The target is a U-box domain-containing protein from Pentapetalae, possibly just one domain of it.

Target sequence: MSELIFCLLAQLCSCADGRAQFLAHSGGMAVVSKRILRVSAVVDDRAVHIFGLIAKFSATKEVLHEMLKVGAVSKLCMVLQADCAKYLKDKVREMLRMHASAWNNSPCIQVYLLTRYPMLQF

Starting nanobody, numbered sequentially along the chain: DVQLVESGGGLVQAGGSLRVSCAASGRTSSILTMGWFRQAPGKEREFVAAILWLIGKTYYADSVKGRFTISRDSAKNTVYLQMNSLKPEDTAVYYCAAIVYLNDGLLDSDDEYDYWGQGTQVTVSS

Predicted structure:
Amino acid sequence: MSELIFCLLAQLCSCADGRAQFLAHSGGMAVVSKRILRVSAVVDDRAVHIFGLIAKFSATKEVLHEMLKVGAVSKLCMVLQADCAKYLKDKVREMLRMHASAWNNSPCIQVYLLTRYPMLQF
Amino acid sequence: DVQLVESGGGLVQAGGSLRVSCAASGRTSSILTMGWFRQAPGKEREFVAAILWLIGKTYYADSVKGRFTISRDSAKNTVYLQMNSLKPEDTAVYYCAAIVYLNDGLLDSDDEYDYWGQGTQVTVSS
Repeated sequence: MSELIFCLLAQLCSCADGRAQFLAHSGGMAVVSKRILRVSAVVDDRAVHIFGLIAKFSATKEVLHEMLKVGAVSKLCMVLQADCAKYLKDKVREMLRMHASAWNNSPCIQVYLLTRYPMLQF
Repeated sequence: DVQLVESGGGLVQAGGSLRVSCAASGRTSSILTMGWFRQAPGKEREFVAAILWLIGKTYYADSVKGRFTISRDSAKNTVYLQMNSLKPEDTAVYYCAAIVYLNDGLLDSDDEYDYWGQGTQVTVSS
């Protein structure tokens, strides 16, 4: 059920009108974000694809801030650390690079940097 | 869109100390990491030190641990490398570098760094 719903949401977001309707729905991004790393690899793939479309085609200042607020950026960082396919991690990195100016100084990026470079340089 | 300018290089006797600086300008709020690399004549460029910009966590190459200290002044958008107990083998052009865009590489890989300064010469005489 969740896999089918996310496939439909991804299809909706693939065109400008559908993506605008999705973004206009209160809680849409929060629902998608919460399911990342919680259901299945198919849901993870579709969720990352949805946020990828938003980041590429609908990335106003307000939308990028909402992605932080609902925990989507934090979940994307968790994908980089999880046992996920390389192609999916590559998509996440592309998103984070695309919006470096909006997201780089956020707490979730900072925590990711610490875990990425865990080094014994005390 | 980030510019890096090194300064403070020069000639110093073995056992001496020197501090080099790197001032960042442009879109400095996007900087994740600042680092120092060095290149001696006839050698490959090598990692020296790095600092995670907002957190302040530091990293050092084994060859400089205990002798060099990387630090930052966020108000001035400047990173420093304090070099103590200098040896002739520390002679090199020292390059400042910055990471802005996340990648899947290592902190000590020069491919990880997006922006580079022009370098400052450090010469340690015997």

Every structure here is a computed model, and every binding outcome is a prediction drawn from those models rather than a measurement.

Round 1 pairs L52Y with Y59N in the binder's CDR2, and is predicted to destabilize the complex severely. In the parent sequence, the best design so far, L52 rests against target L113, while Y59 lies against target Y117 and M119 and hydrogen-bonds to the Y117 backbone. The variant cannot be placed reliably on the target, so we have no new contacts to read. Added bulk at 52 or the lost ring at 59 could be responsible. We keep the parent.

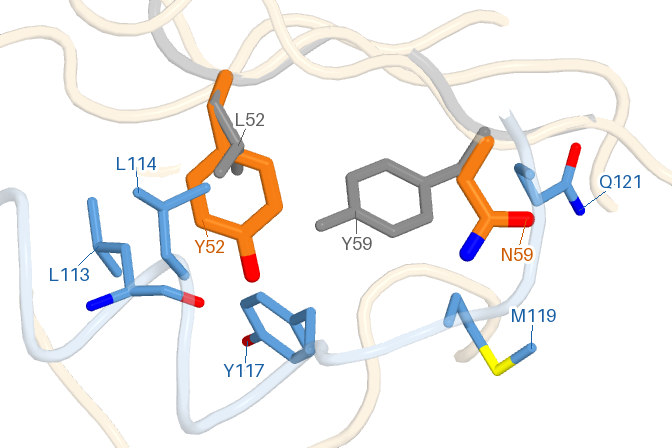
L52Y and Y59N laid onto the earlier pose near target L113, Y117 and M119, with old side chains gray, new ones orange and target residues blue. Only one of the repeated predictions is pictured each time, with dashes for its possible hydrogen bonds; some don't hold up in repeat predictions, and the text doesn't count them.

Round 2 makes Y59R alone, an affinity-neutral change in the model. The arginine gives up the tyrosine's contacts and only grazes target L120. Meanwhile binder L52 shifts from target L113 to L120, binder K57 also reaches L120, and binder T58 forms a backbone-to-backbone hydrogen bond with target Q121. These gains may offset the losses, so tyrosine appears dispensable here. The parent stays.

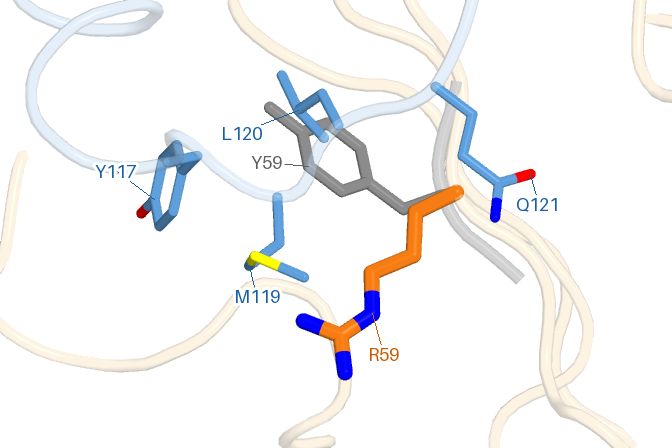
Y59R beside target Y117, M119, L120 and Q121.

Round 3 introduces L32R in CDR1, which makes the predicted interaction much weaker than the parent's. The leucine sits against target N104 and L113, and with arginine no dependable binding arrangement emerges. Burying a long, charged side chain against a leucine is costly, which is a likely explanation. We drop the mutation.

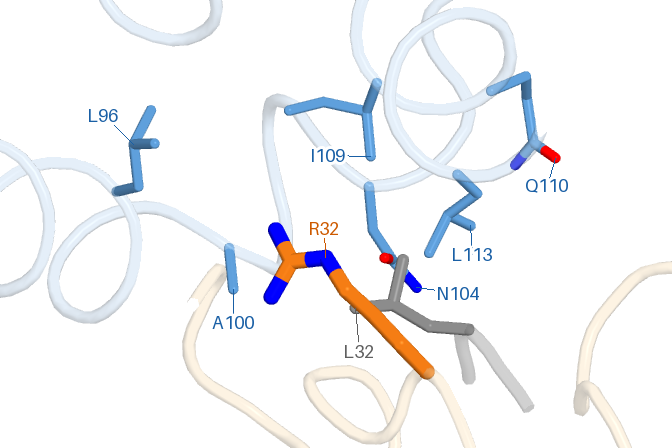
L32R with target N104, I109, Q110 and L113.

Round 4 combines V100T and G105A in CDR3, and I'd call the pair a heavy loser for predicted binding. Both positions keep their backbone hydrogen bonds, 100 to target N104 and 105 to target R116. The losses fall between them: binder Y101 leaves target A100, and binder L102 loses both its contact with target L96 and its backbone bond to R97. A new salt bridge from binder D104 to target R93 apparently cannot compensate. The loop seems to sit differently, though this round cannot say which mutation moves it. Neither is kept.

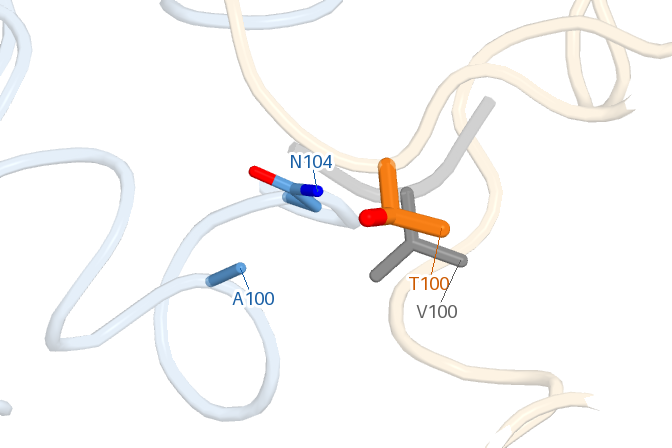
V100T next to target A100 and N104.

Round 5 brings T33A in CDR1 and E112D in CDR3, which together destabilize the modeled complex. Position 33 has no consistent target contact before or after. Binder E112 just brushes target R116, and the shorter aspartate loses that touch. Elsewhere, binder K57 gains contact with target M119, and binder G105 gains a backbone hydrogen bond to target Y117. These contacts do little to explain the decline. The parent stands.

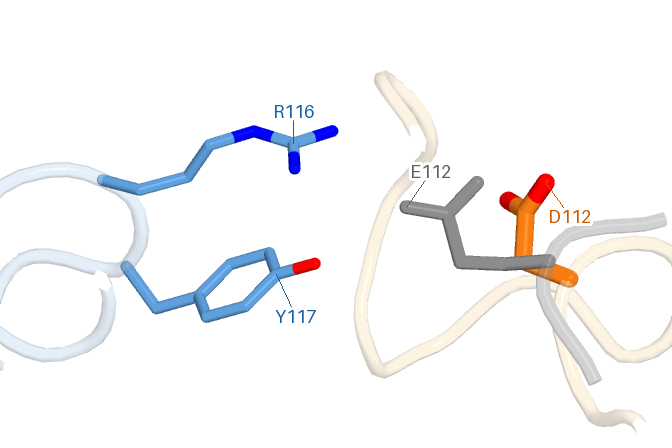
E112D near target R116 and Y117.

In round 6, the variant with L32G and L52F has greatly reduced predicted affinity. Both original leucines touch target L113, and L32 also meets target N104. Glycine removes one side chain while phenylalanine enlarges the other, and the model finds no trustworthy placement. Disturbed packing around target L113 is a reasonable inference, but we cannot divide the blame. Both mutations are discarded.

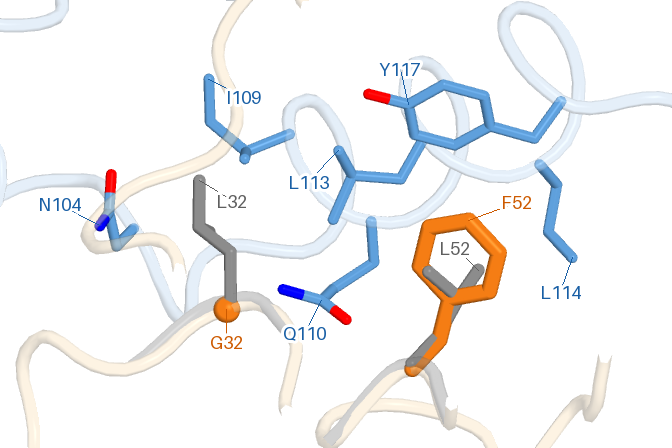
L32G and L52F laid onto the earlier pose, around target N104, L113, L114 and Y117.

Round 7 makes L107P in CDR3, and the predicted interaction becomes stronger. Proline keeps the leucine's contact with target Y117, and that tyrosine gains partners: binder T33 hydrogen-bonds to it and binder L52 settles against it. Proline is nonpolar and restricts the backbone, so in this sequence it may help gather the loops around the target ring. This variant becomes the parent sequence.

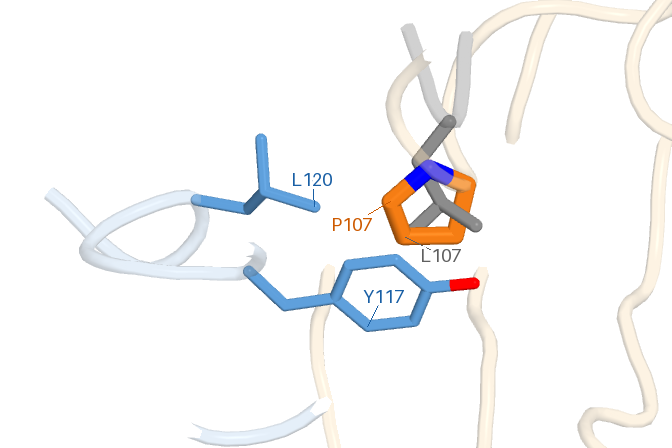
L107P beside target Y117 and L120.

Round 8 pairs L54K in CDR2 with L102I in CDR3, and I'd call it a winner for predicted binding. Lysine still lies against target Q110, although the backbone hydrogen bonds from binder positions 54 and 32 to that residue disappear. Isoleucine keeps the contacts with target L96 and Y112 and the backbone bond to R97, while exchanging target L113 for I109. Binder S29 also gains a backbone bond to target N105. The branched isoleucine may suit this hydrophobic patch, but neither mutation is tested alone. Both enter the parent.

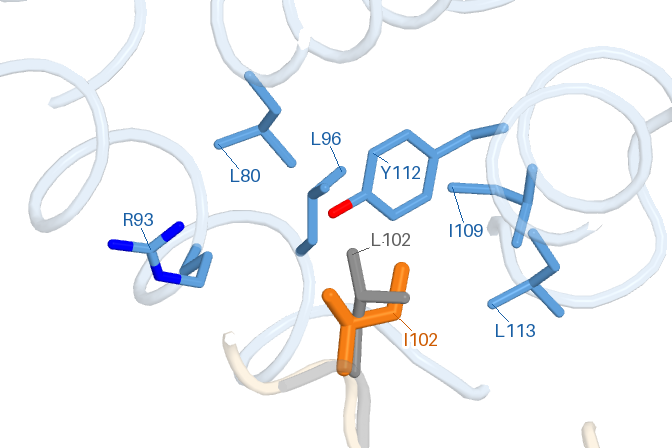
L102I among target L96, I109, Y112 and L113.

Round 9 changes CDR3 with Y101F and L106R, and the computed outcome is a less stable complex. Phenylalanine meets target R97 and A100 just as tyrosine does. At 106, leucine lies against target Y117 and P118, whereas arginine leaves both for target L120. That shift, or a positive charge placed near target R116, could be the cost, though the missing hydroxyl at 101 cannot be ruled out. We keep the parent.

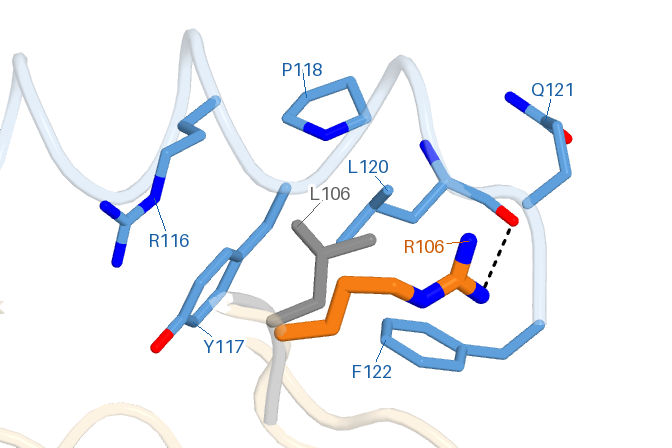
L106R near target R116, Y117, P118 and L120.

Round 10 combines S30G in CDR1 with P107K in CDR3, a strongly affinity-reducing change by prediction. Position 30 retains its backbone hydrogen bond to target N104, and lysine still touches target Y117, so the contacts do not explain the drop. Glycine may loosen CDR1, or a charge may be unwelcome where nonpolar residues have served. Neither mutation goes forward.

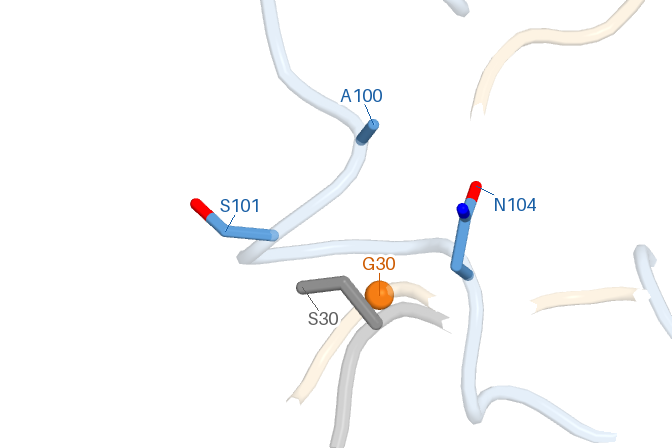
S30G near target A100, S101 and N104.

Round 11 makes I55R in CDR2, leaving the predicted interaction neither stronger nor weaker than the parent's. Arginine touches target Q110 and L114, as isoleucine does. Its hydrocarbon stem can presumably supply the packing while its charged tip stays in water. The parent keeps I55.

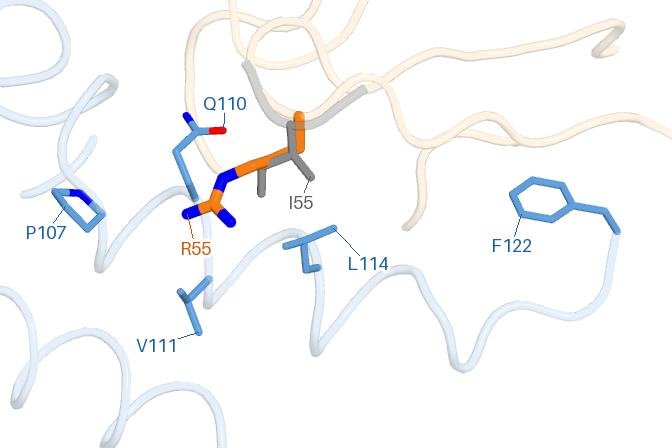
I55R alongside target Q110, V111 and L114.

Round 12 pairs I55M with L106Q, and I'd call this neutral for predicted binding. Methionine preserves the contacts with target Q110 and L114, another sign that position 55 is tolerant. Glutamine at 106 loses target Y117 but stays against P118 and adds a hydrogen bond to the R116 backbone. This looks like an even trade, and it suggests that 106 need not be hydrophobic. The parent is unchanged.

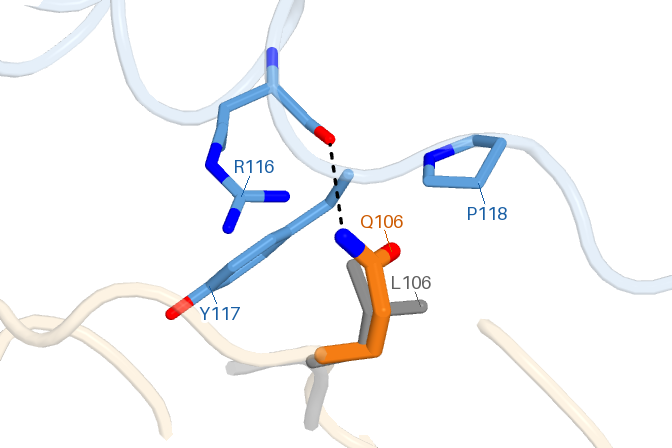
L106Q with target R116, Y117 and P118.

Round 13 tests V100T by itself, and it sharply destabilizes the modeled complex. The backbone hydrogen bond to target N104 survives, and binder Y59 even gains contact with target Q121, so the contacts offer no explanation. Threonine has nearly the shape of valine, with a hydroxyl replacing a methyl group. Perhaps that methyl supports the conformation of CDR3. V100T could therefore account for round 4, which leaves the effect of G105A unknown. We retain valine.

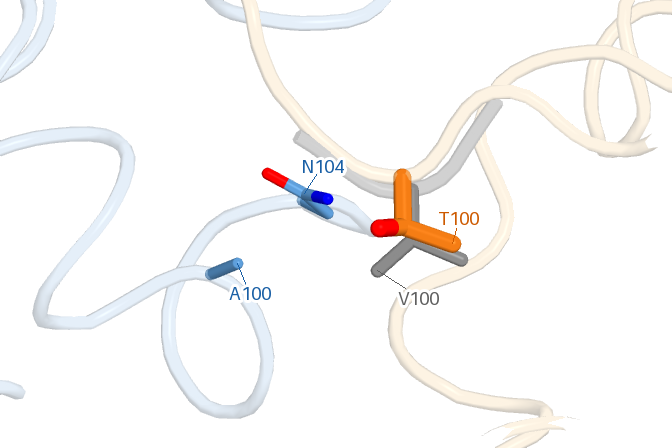
V100T beside target A100 and N104.

In round 14, the L52W and Y59V variant shows a large loss of predicted affinity. The parent's L52 touches target L113, L114 and Y117; tryptophan keeps L113 and Y117 but trades L114 for L120. Valine at 59 also goes to target L120, losing the tyrosine's contacts with Y117 and M119. Binder N103 gains a backbone bond to target R116. Since position 59 accepts arginine in round 2, the bulky tryptophan is the likelier cause, although valine may contribute. Both are dropped.

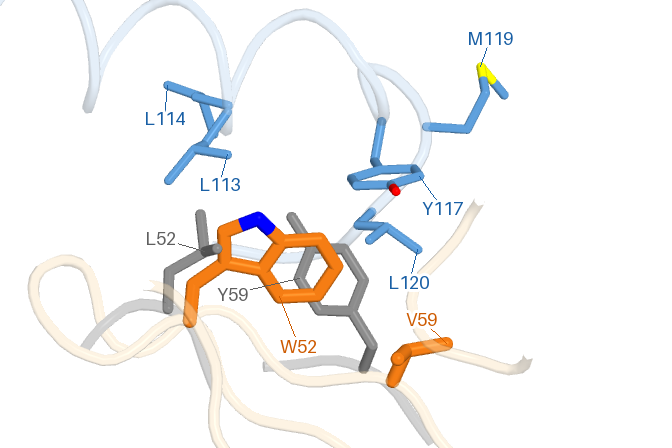
L52W and Y59V against target L113, L114, Y117, M119 and L120.

Round 15 combines S30G with L52F, making the predicted interaction much weaker. Glycine again preserves the backbone bond to target N104. Phenylalanine touches only target Y117, losing L113 and L114, and binder Y59 slides from target Y117 to L120. Every variant with an aromatic residue at 52 has fared badly, which suggests that leucine's shape fits this helical surface better. Each has carried a second mutation, however, and S30G also appears in round 10. The parent stays.

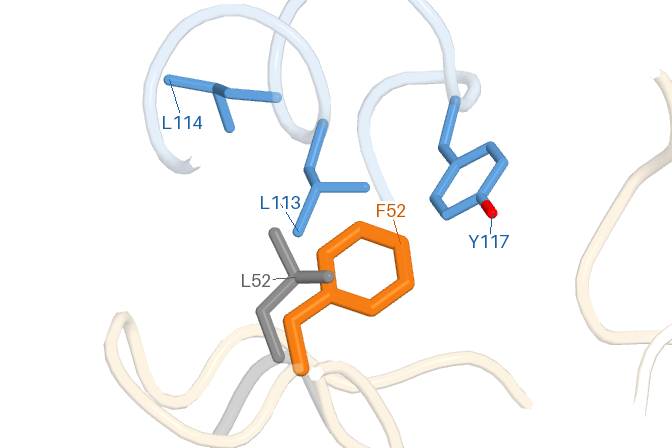
L52F near target L113, L114 and Y117.

Round 16 pairs I55R with P107L, and I'd call it a winner for predicted binding. Arginine keeps target L114 but loses Q110. Leucine at 107 now reaches target M119 and L120 as well as Y117. Binder L52 and Y59 both exchange target Y117 for L120, binder N103 gains a backbone bond to target R116, and binder I102 loses target I109. The result looks like a hydrophobic cluster centered on target L120.

Because I55R alone is neutral in this same parent, the gain points to P107L, either by itself or in cooperation with the arginine. Notice that this reverses round 7: the preferred residue at a position can depend on the rest of the sequence. Both mutations join the parent.

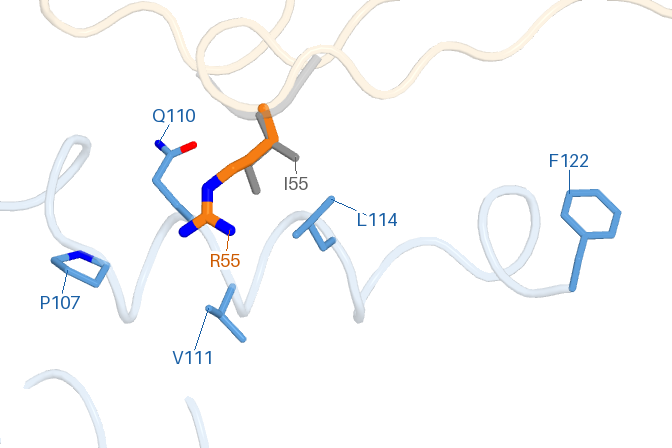
I55R near target Q110, V111 and L114.

Round 17 tries L32R in the updated parent, and it is predicted to destabilize the complex greatly. Leucine still sits against target N104 and L113, and the arginine variant again has no reliable placement. The same result in two backgrounds supports the inference that this site cannot accommodate a large, charged residue. We keep L32.

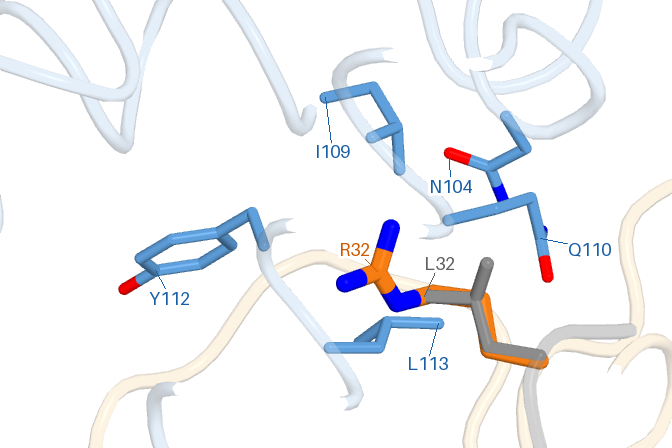
L32R laid onto the earlier pose, by target N104, I109, Q110 and L113.

Round 18 combines K54A in CDR2 with D114L in CDR3, a strongly affinity-reducing change in the model. Alanine still touches target Q110, and binder position 114 has no lasting target contact with either side chain. However, binder E112 loses its hydrogen bond and packing with target Y117. Replacing a nearby aspartate with leucine may reshape that end of CDR3, though the shortened side chain at 54 could also matter. Neither is kept.

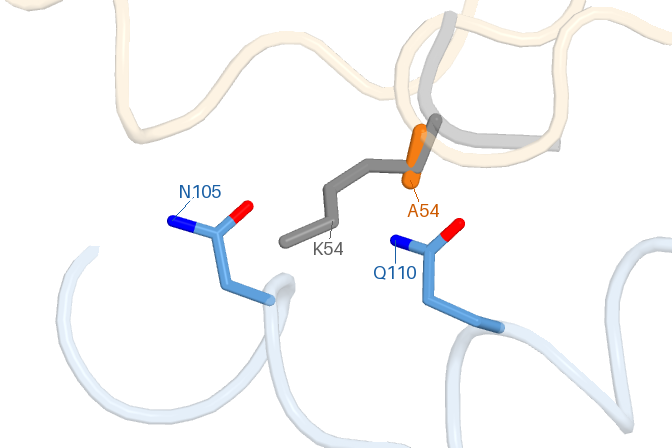
K54A beside target N105 and Q110.

The best design overall comes from round 16. It differs from the start by L54K, I55R and L102I, with position 107 back at leucine. It is predicted to bind far better than the starting nanobody, and its interface is modeled with confidence.

Final sequence: DVQLVESGGGLVQAGGSLRVSCAASGRTSSILTMGWFRQAPGKEREFVAAILWKRGKTYYADSVKGRFTISRDSAKNTVYLQMNSLKPEDTAVYYCAAIVYINDGLLDSDDEYDYWGQGTQVTVSS

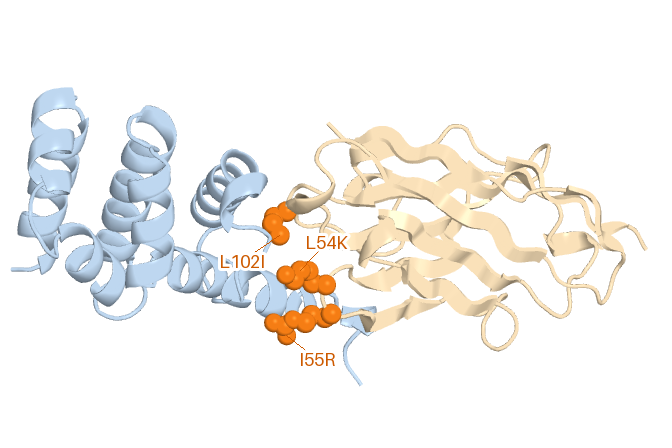
The final complex, with the target pale blue, the binder pale orange and the side chains that differ from the start as orange spheres.

What does this target want from a binder? The predictions favor nonpolar, aliphatic side chains over its hydrophobic surface. Keep leucine at binder positions 32 and 52, against target L113 and its neighbors. Use isoleucine or leucine at 102 against target L96 and Y112, and keep an aromatic ring at 101 against R97 and A100. Position 107 suits leucine or proline against target Y117, with leucine also reaching M119 and L120 in the final sequence.

The favored polar contacts come largely through backbone hydrogen bonds: binder S29 to target N105, S30 and V100 to target N104, I102 to target R97, and N103 and G105 to target R116. Binder E112 adds a salt bridge to target R116 and a hydrogen bond to Y117. There is more freedom at binder 55, which takes isoleucine, methionine or arginine, and some at 59 and 106, while lysine serves at 54.

The clearest things to avoid, by these predictions, are arginine at binder 32 and threonine at 100. Aromatic residues at 52 are also consistently disfavored, though only seen in combinations. The same caveat applies to glycine at 30 or 32, alanine at 54, positive charge at 106 or 107, and replacement of the acidic residues at 112 and 114.